Designing a nanobody against ribosomal protein uL24

A glutamate on a beta strand, flanked by valine and alanine, lies within the site this nanobody faces on large ribosomal subunit protein uL24 from Streptococcus equi subsp. zooepidemicus. All structures and effects here come from computation, and none has been measured.

Target: MFVKKGDKVRVIAGKDKGVEAVVLKALPKVNKVIVEGVAIIKKHQKPNSENPQGAIVEKEAPIHASNVQVLDKNGVAGRVGYKFVDGKKVRYNKKSGEVLD

Starting nanobody: QVQLVETGGGLVQPGGSLRLSCTASGFRFKFYEMNWVRQAPGKGLEWLSSINAFGDRALYADSVKGRFTISRDNAKNTLYLQMNSLQPDDTAVYFCAKSLNARGLEGIDYWGQGTQVTVSS

In silico complex, binder last:
Amino acid sequence: MFVKKGDKVRVIAGKDKGVEAVVLKALPKVNKVIVEGVAIIKKHQKPNSENPQGAIVEKEAPIHASNVQVLDKNGVAGRVGYKFVDGKKVRYNKKSGEVLD
Amino acid sequence: QVQLVETGGGLVQPGGSLRLSCTASGFRFKFYEMNWVRQAPGKGLEWLSSINAFGDRALYADSVKGRFTISRDNAKNTLYLQMNSLQPDDTAVYFCAKSLNARGLEGIDYWGQGTQVTVSS
Repeated sequence: MFVKKGDKVRVIAGKDKGVEAVVLKALPKVNKVIVEGVAIIKKHQKPNSENPQGAIVEKEAPIHASNVQVLDKNGVAGRVGYKFVDGKKVRYNKKSGEVLD
Repeated sequence: QVQLVETGGGLVQPGGSLRLSCTASGFRFKFYEMNWVRQAPGKGLEWLSSINAFGDRALYADSVKGRFTISRDNAKNTLYLQMNSLQPDDTAVYFCAKSLNARGLEGIDYWGQGTQVTVSS
């Protein structure tokens, strides 16, 4: 999957379009990501020692990886390509040519 | 609802300095690129500067590079423009503006009301 935890991304579709934030988690098997502040949903939290009656909490829902683009070090959002540098496969921004790894 | 409120405009002599502030509300400020744009009397809009959501990368139009400094305080939901070495042709209404998805004027979805800056002897 072209995006991974810790990447800076821009959301390019949906209600959160334009948000720039960090990927909190990547879900490769379903091609989804969890992005800080994006796709906030309310979730019922079952009772526990800190909230014995349960609670309604807000959490980022997964979004499809196609809804984000990775920002390079210069803030350019673009599609991710792959190339070899010193025998190592690395990601690069196809728009700017900058290495992402 | 999105609100952008500019302050800090006024009358200043040539060579002087001003600091503009823009207080944002109604959206999650820290997640969006922000801009300063001006309109001189009888002229069109001129994009001046932008700063990314993280606050670590700024861009400037050539007309203000070296004289103006954009910054942001995400804890206070506030955008700043430090303007130094002001000249009469810097006289304009200065707007705070929120980016949606692209750089420059075409990428802006919300505008403030503007603050007047007048540079005159």

Numbering runs sequentially along each chain, without an antibody scheme. Every mutation is in the nanobody, and each round starts from the baseline, the best design so far.

Problem: What happens when Phe31 in CDR1 changes to Val?

Solution: Predicted binding is reduced, so the baseline stays. Phe31 rests against target Val19, Ala21, Glu36 and Gly37 and shares a backbone hydrogen bond with target Glu20. The variant cannot be placed reliably, perhaps because valine covers too little of this patch.

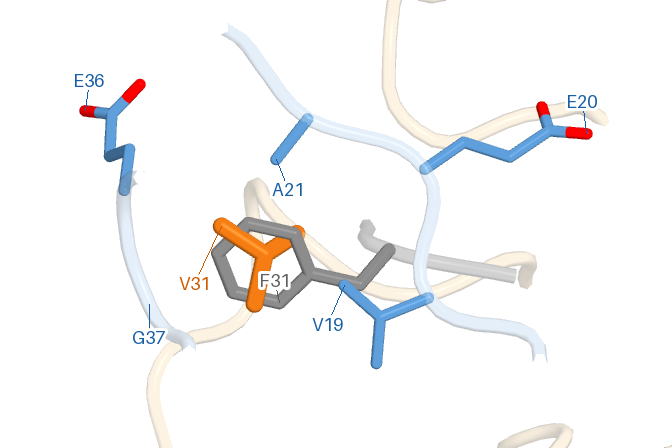
Phe31 to Val by target Val19, Glu20 and Ala21, with the old side chain gray, the new orange and the target blue. In every panel, a dashed line is a polar contact in that particular model; the text counts only contacts that most of the models share.

Problem: How do Ala58 to Ile in CDR2 and Leu100 to Tyr in CDR3 fare?

Solution: The modelled interface improves, and both are kept. Position 58 makes no lasting contact, while Tyr100, like leucine, lies against target Lys17. Binder Arg57 moves its hydrogen bond from the target's Lys73 backbone to that of Asn74 and gains Gly75; binder Asn101 leaves Lys17. Neither mutation can be credited alone.

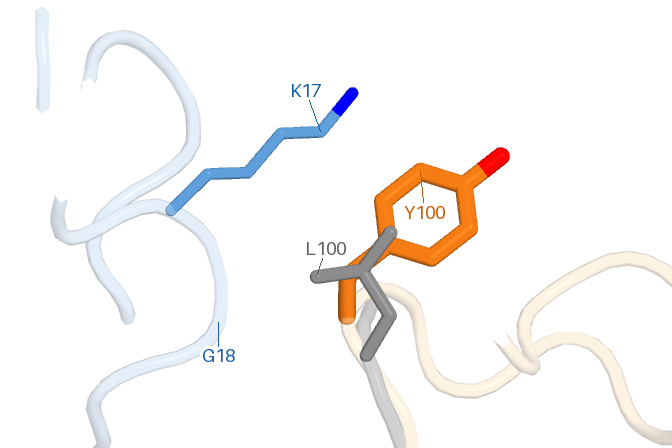
Leu100 to Tyr by target Lys17 and Gly18.

Problem: What does Lys30 to Arg in CDR1 do?

Solution: It is expected to help and joins the baseline. Both residues form a salt bridge with target Glu36, though arginine's broader charged group may pair more readily.

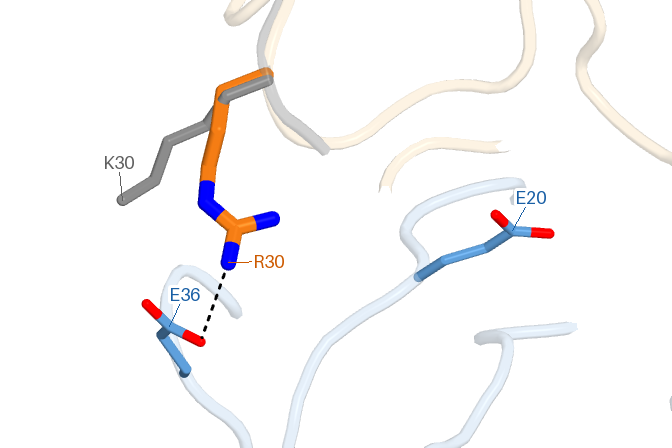
Lys30 to Arg by target Glu36.

Problem: What about Glu33 to Ile, Asp56 to Glu and Asn101 to Asp, one in each CDR?

Solution: Predicted binding is greatly improved, and all three carry forward. Glu33 holds a negative charge near target Glu20, whereas Ile33 packs against it, plausibly relieving repulsion. Glu56 keeps the salt bridge to target Lys8, Asp101 grazes target Lys17, and binder Arg57 shifts its packing from Asn74 to Val76. The individual contributions remain unseparated.

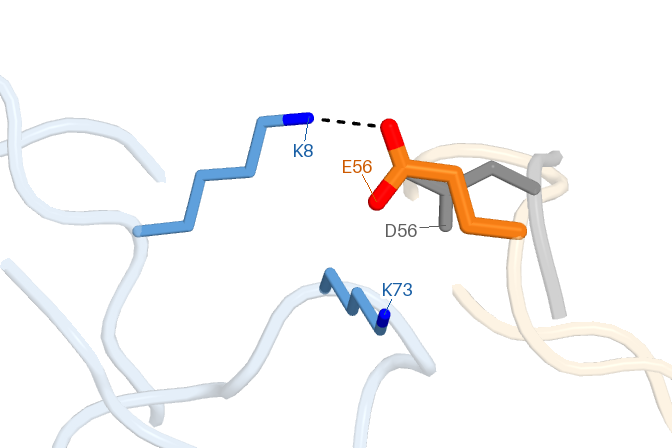
Asp56 to Glu by target Lys8 and Lys73.

Problem: What follows from Phe54 to Lys and Arg57 to Asn in CDR2?

Solution: The pair is predicted to impair binding and is dropped. Phe54 covers target Lys8, Glu20, Ala21, Val22 and Leu71; lysine gives this up and may repel Lys8. Asn57 contacts target Asn74 instead of Gly75 and Val76.

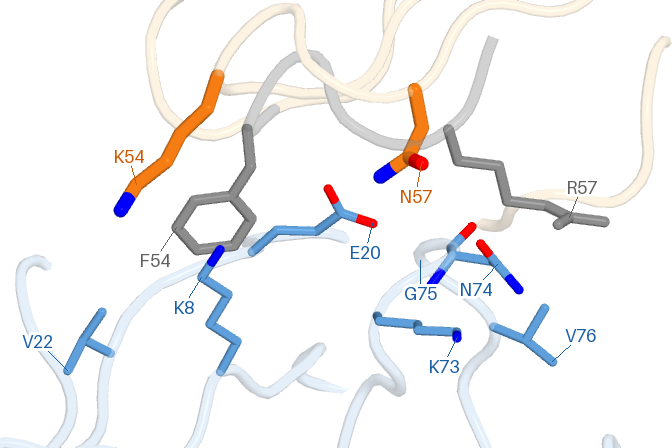
Phe54 to Lys and Arg57 to Asn by target Lys8 and Asn74.

Problem: How does Asn52 to Ile in CDR2 fare?

Solution: The modelled interface deteriorates sharply, so Asn52 stays. Its amide hydrogen-bonds to target Glu20, whereas isoleucine only brushes Glu20 and Gly75, apparently offering little in return.

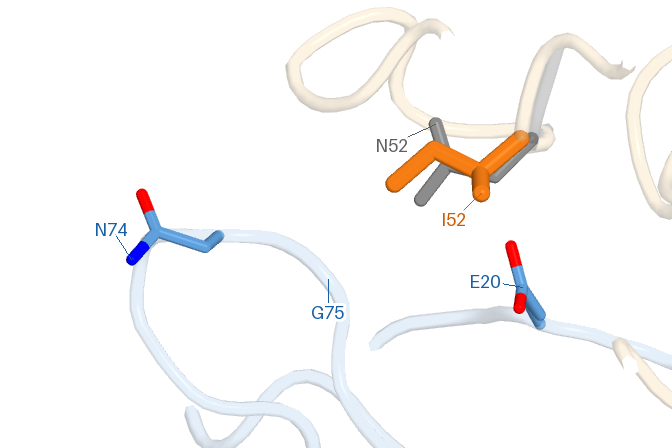
Asn52 to Ile by target Glu20 and Gly75.

Problem: What does Arg57 to Gln do?

Solution: Predicted binding is essentially unchanged, and the baseline stands. Gln57 keeps target Gly75 and trades Val76 for a backbone hydrogen bond with Asn74. Binder Asp101 gains a salt bridge to target Arg10, without net benefit.

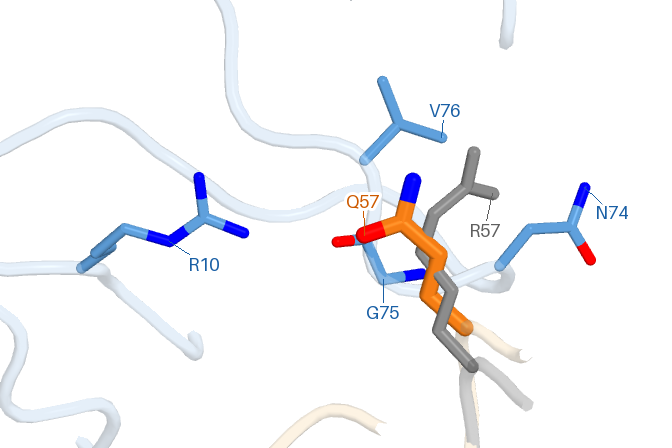
Arg57 to Gln by target Asn74, Gly75 and Val76.

Problem: What if a round combines Arg30 to Lys, Phe54 to Gly and Tyr100 to Ile?

Solution: The modelled interface holds about level, and none is adopted. Contacts with target Glu36 and Lys17 survive, but Gly54 merely skims Glu20. Binder Glu56 gains target Asn74 and Gly75, yet the contacts do not fully explain why losing the ring is tolerated.

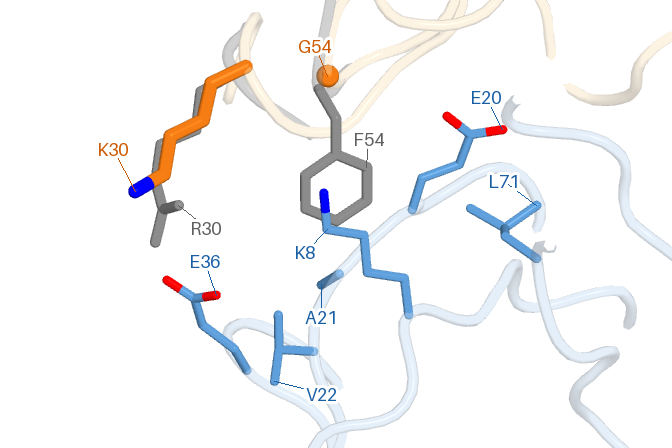
Phe54 to Gly and Arg30 to Lys by target Glu20 and Glu36.

Problem: What comes of Phe31 to Tyr?

Solution: Predicted binding is much the same, and Phe31 remains. Tyrosine loses target Glu36 and Gly37 but retains Val19, Ala21 and the Glu20 backbone bond, suggesting that these contacts matter more.

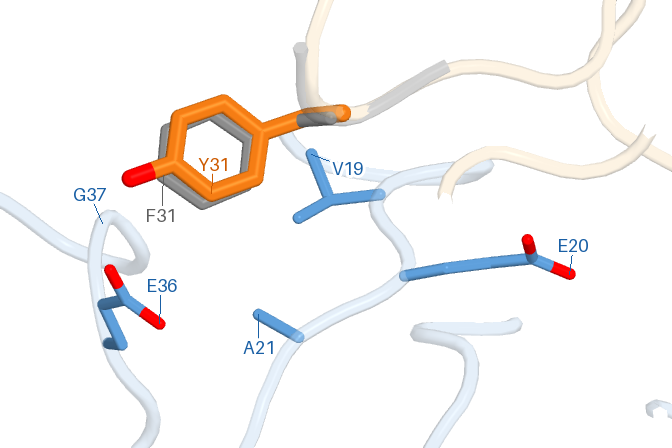
Phe31 to Tyr by target Val19 and Ala21.

Problem: How do Ile33 to Val, Asn52 to Tyr and Asp101 to Lys fare?

Solution: They are expected to hurt badly and are discarded. No dependable complex emerges. Altering two partners of target Glu20 may be responsible, but the charge reversal at 101 could also contribute.

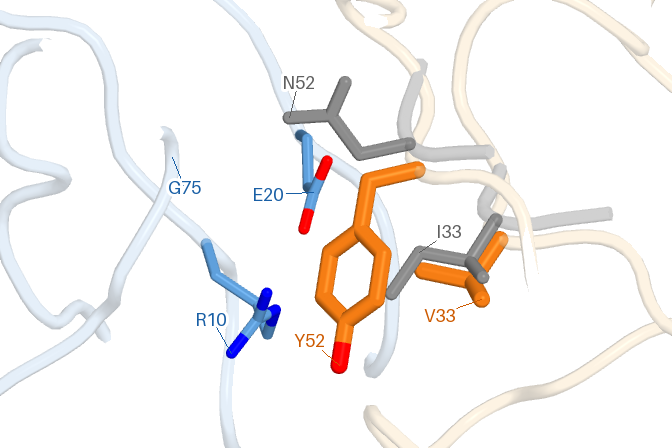
Asn52 to Tyr and Ile33 to Val by target Arg10 and Glu20.

Problem: What does Phe31 to Asn do?

Solution: It is predicted to impair binding and is set aside. Asn31 hydrogen-bonds to the target's Glu20 backbone and touches Val19, but loses Ala21, Glu36 and Gly37. Binder Arg28 also loses its salt bridge to target Asp16. A small amide seems a poor substitute for the ring.

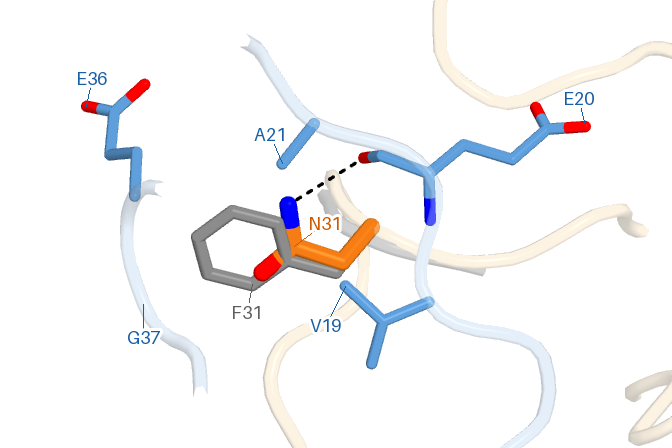
Phe31 to Asn by target Val19, Glu20 and Ala21.

Problem: What about Asn52 to Ile with Glu56 to Asp?

Solution: Predicted binding is greatly reduced, leaving the baseline in place. Asp56 still pairs with target Lys8, but Ile52 loses the Glu20 hydrogen bond. Since Ile52 alone causes a large drop, it is the likely culprit.

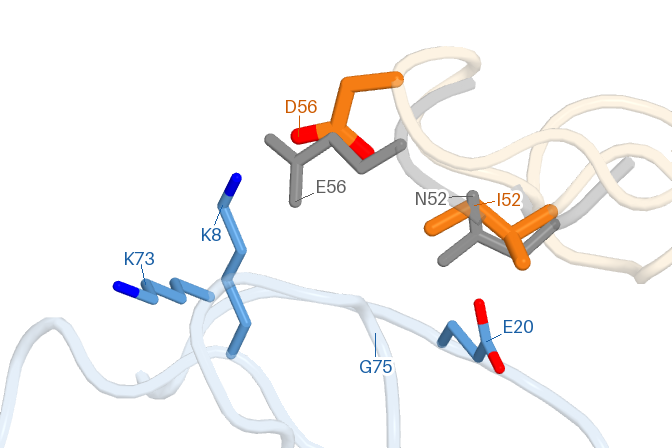
Glu56 to Asp and Asn52 to Ile by target Lys8 and Glu20.

Problem: What follows from Ile33 to Ala, Ala53 to Gly and Asp101 to His?

Solution: The modelled interface deteriorates severely, and none is kept. Ala33 no longer reaches target Glu20, and Gly53 loses alanine's backbone hydrogen bond and most of its packing there. His101 grazes target Arg10, while binder Arg103 nears the like-charged target Lys95. Uncovering Glu20 probably contributes.

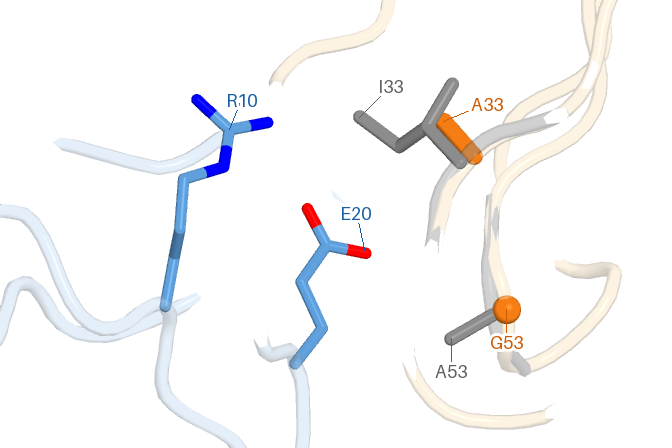
Ala53 to Gly and Ile33 to Ala by target Arg10 and Glu20.

Problem: How does Arg57 to Thr fare?

Solution: Predicted binding hardly moves, so Arg57 stays. Threonine hydrogen-bonds to the target's Asn74 backbone and rests on Asn74 and Gly75, perhaps offsetting the loss of Val76 and of binder Phe54's contact with Leu71.

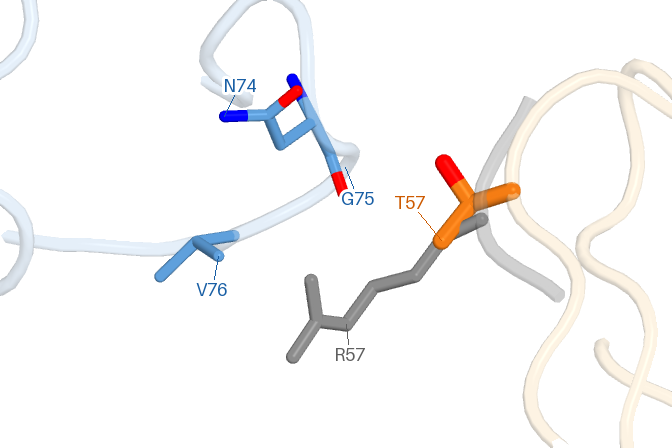
Arg57 to Thr by target Asn74 and Gly75.

Problem: What comes of Asn52 to Leu with Arg57 to His?

Solution: This round leaves predicted binding about unchanged, and the baseline stands. Leu52 exchanges the hydrogen bond for packing on target Glu20 and Gly75, while His57 bonds to the target backbone at Lys73 and Asn74. Binder Asp101 pairs with target Arg10. Leucine may fit better than isoleucine, or the other gains may compensate.

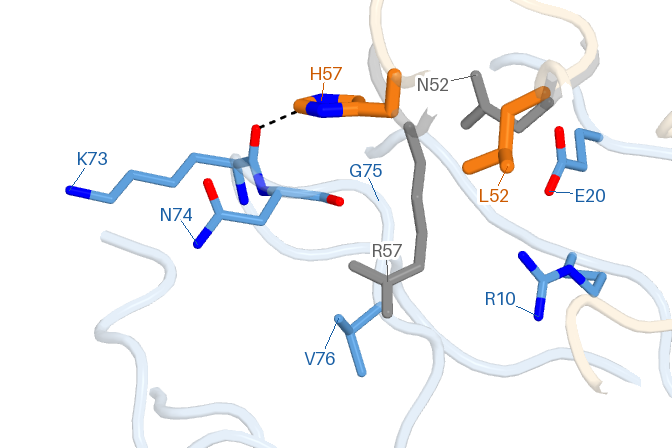
Arg57 to His and Asn52 to Leu by target Glu20 and Asn74.

Problem: What does Asn52 to Lys do?

Solution: It is expected to hurt greatly and is rejected. Although lysine could in principle pair with target Glu20, the variant finds no reliable placement. Its long side chain may not fit where asparagine does.

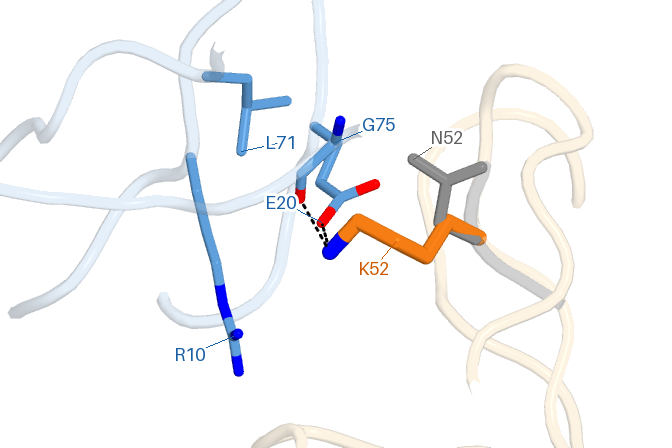
Asn52 to Lys by target Arg10 and Glu20.

Problem: What about Ile33 to Ala with Glu106 to Gly in CDR3?

Solution: Predicted binding is sharply reduced, and neither is retained. The binding arrangement becomes uncertain. Glu106 has no stable target contact, so lost Ile33 packing on target Glu20 is the simpler explanation, though glycine might also loosen CDR3.

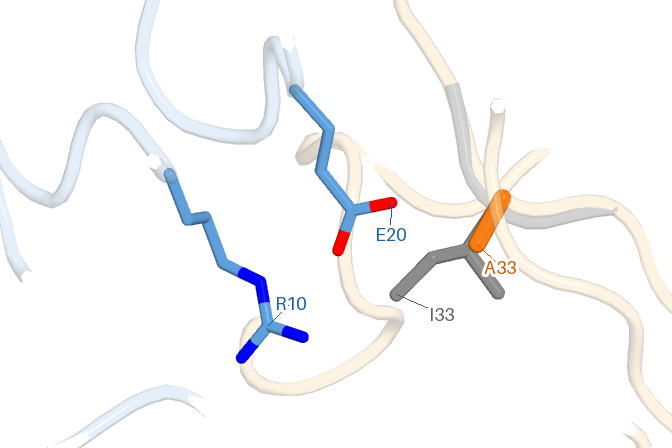
Ile33 to Ala, overlaid on the baseline's pose, by target Arg10 and Glu20.

Problem: How do Arg28 to Ile in CDR1, Ile33 to Trp and Asn52 to Phe fare?

Solution: They are predicted to impair binding severely and are dropped. No trustworthy pose results, so the cause is uncertain. Isoleucine cannot reproduce Arg28's bonds to target Asp16 and the Gly37 backbone, and two large rings may crowd target Glu20.

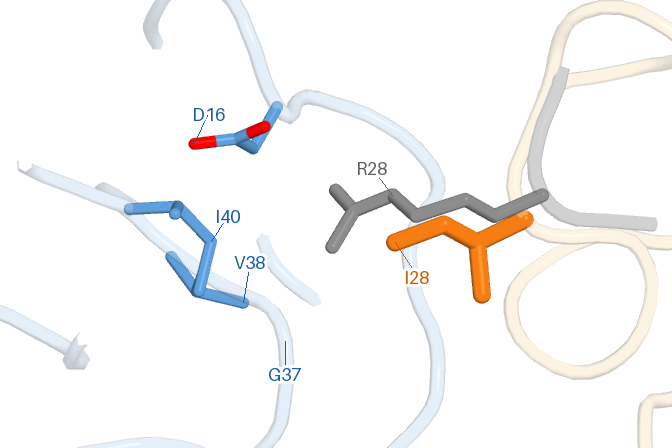
Arg28 to Ile, overlaid on the baseline's pose, by target Asp16 and Gly37.

The best design is the baseline from round four, with predicted binding greatly improved over the start and a confidently modelled interface. It carries Lys30 to Arg, Glu33 to Ile, Asp56 to Glu, Ala58 to Ile, Leu100 to Tyr and Asn101 to Asp.

Final nanobody: QVQLVETGGGLVQPGGSLRLSCTASGFRFRFYIMNWVRQAPGKGLEWLSSINAFGERILYADSVKGRFTISRDNAKNTLYLQMNSLQPDDTAVYFCAKSYDARGLEGIDYWGQGTQVTVSS

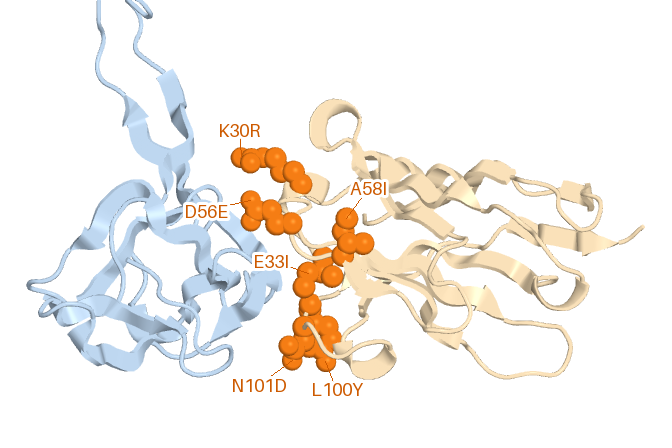
The final complex, with the target pale blue, the binder pale orange and the changed side chains as orange spheres.

The predictions favor a binder that surrounds target Glu20 with uncharged, closely fitting residues: Ile33, Asn52 and Ala53. They also favor an aromatic ring at 31 over target Val19 and Ala21, and complementary charges, with binder Arg28, Arg30 and Glu56 facing target Asp16, Glu36 and Lys8. A sizeable hydrophobic or aromatic residue at 100 suits target Lys17. Position 57 accepts several polar side chains, and Phe54 is dispensable in at least one combination.

The predictions disfavor valine or asparagine at 31 and isoleucine or lysine at 52. Combined mutations also suggest avoiding an acidic or very small residue at 33, large rings at 33 or 52, and a positive charge at 54 beside target Lys8.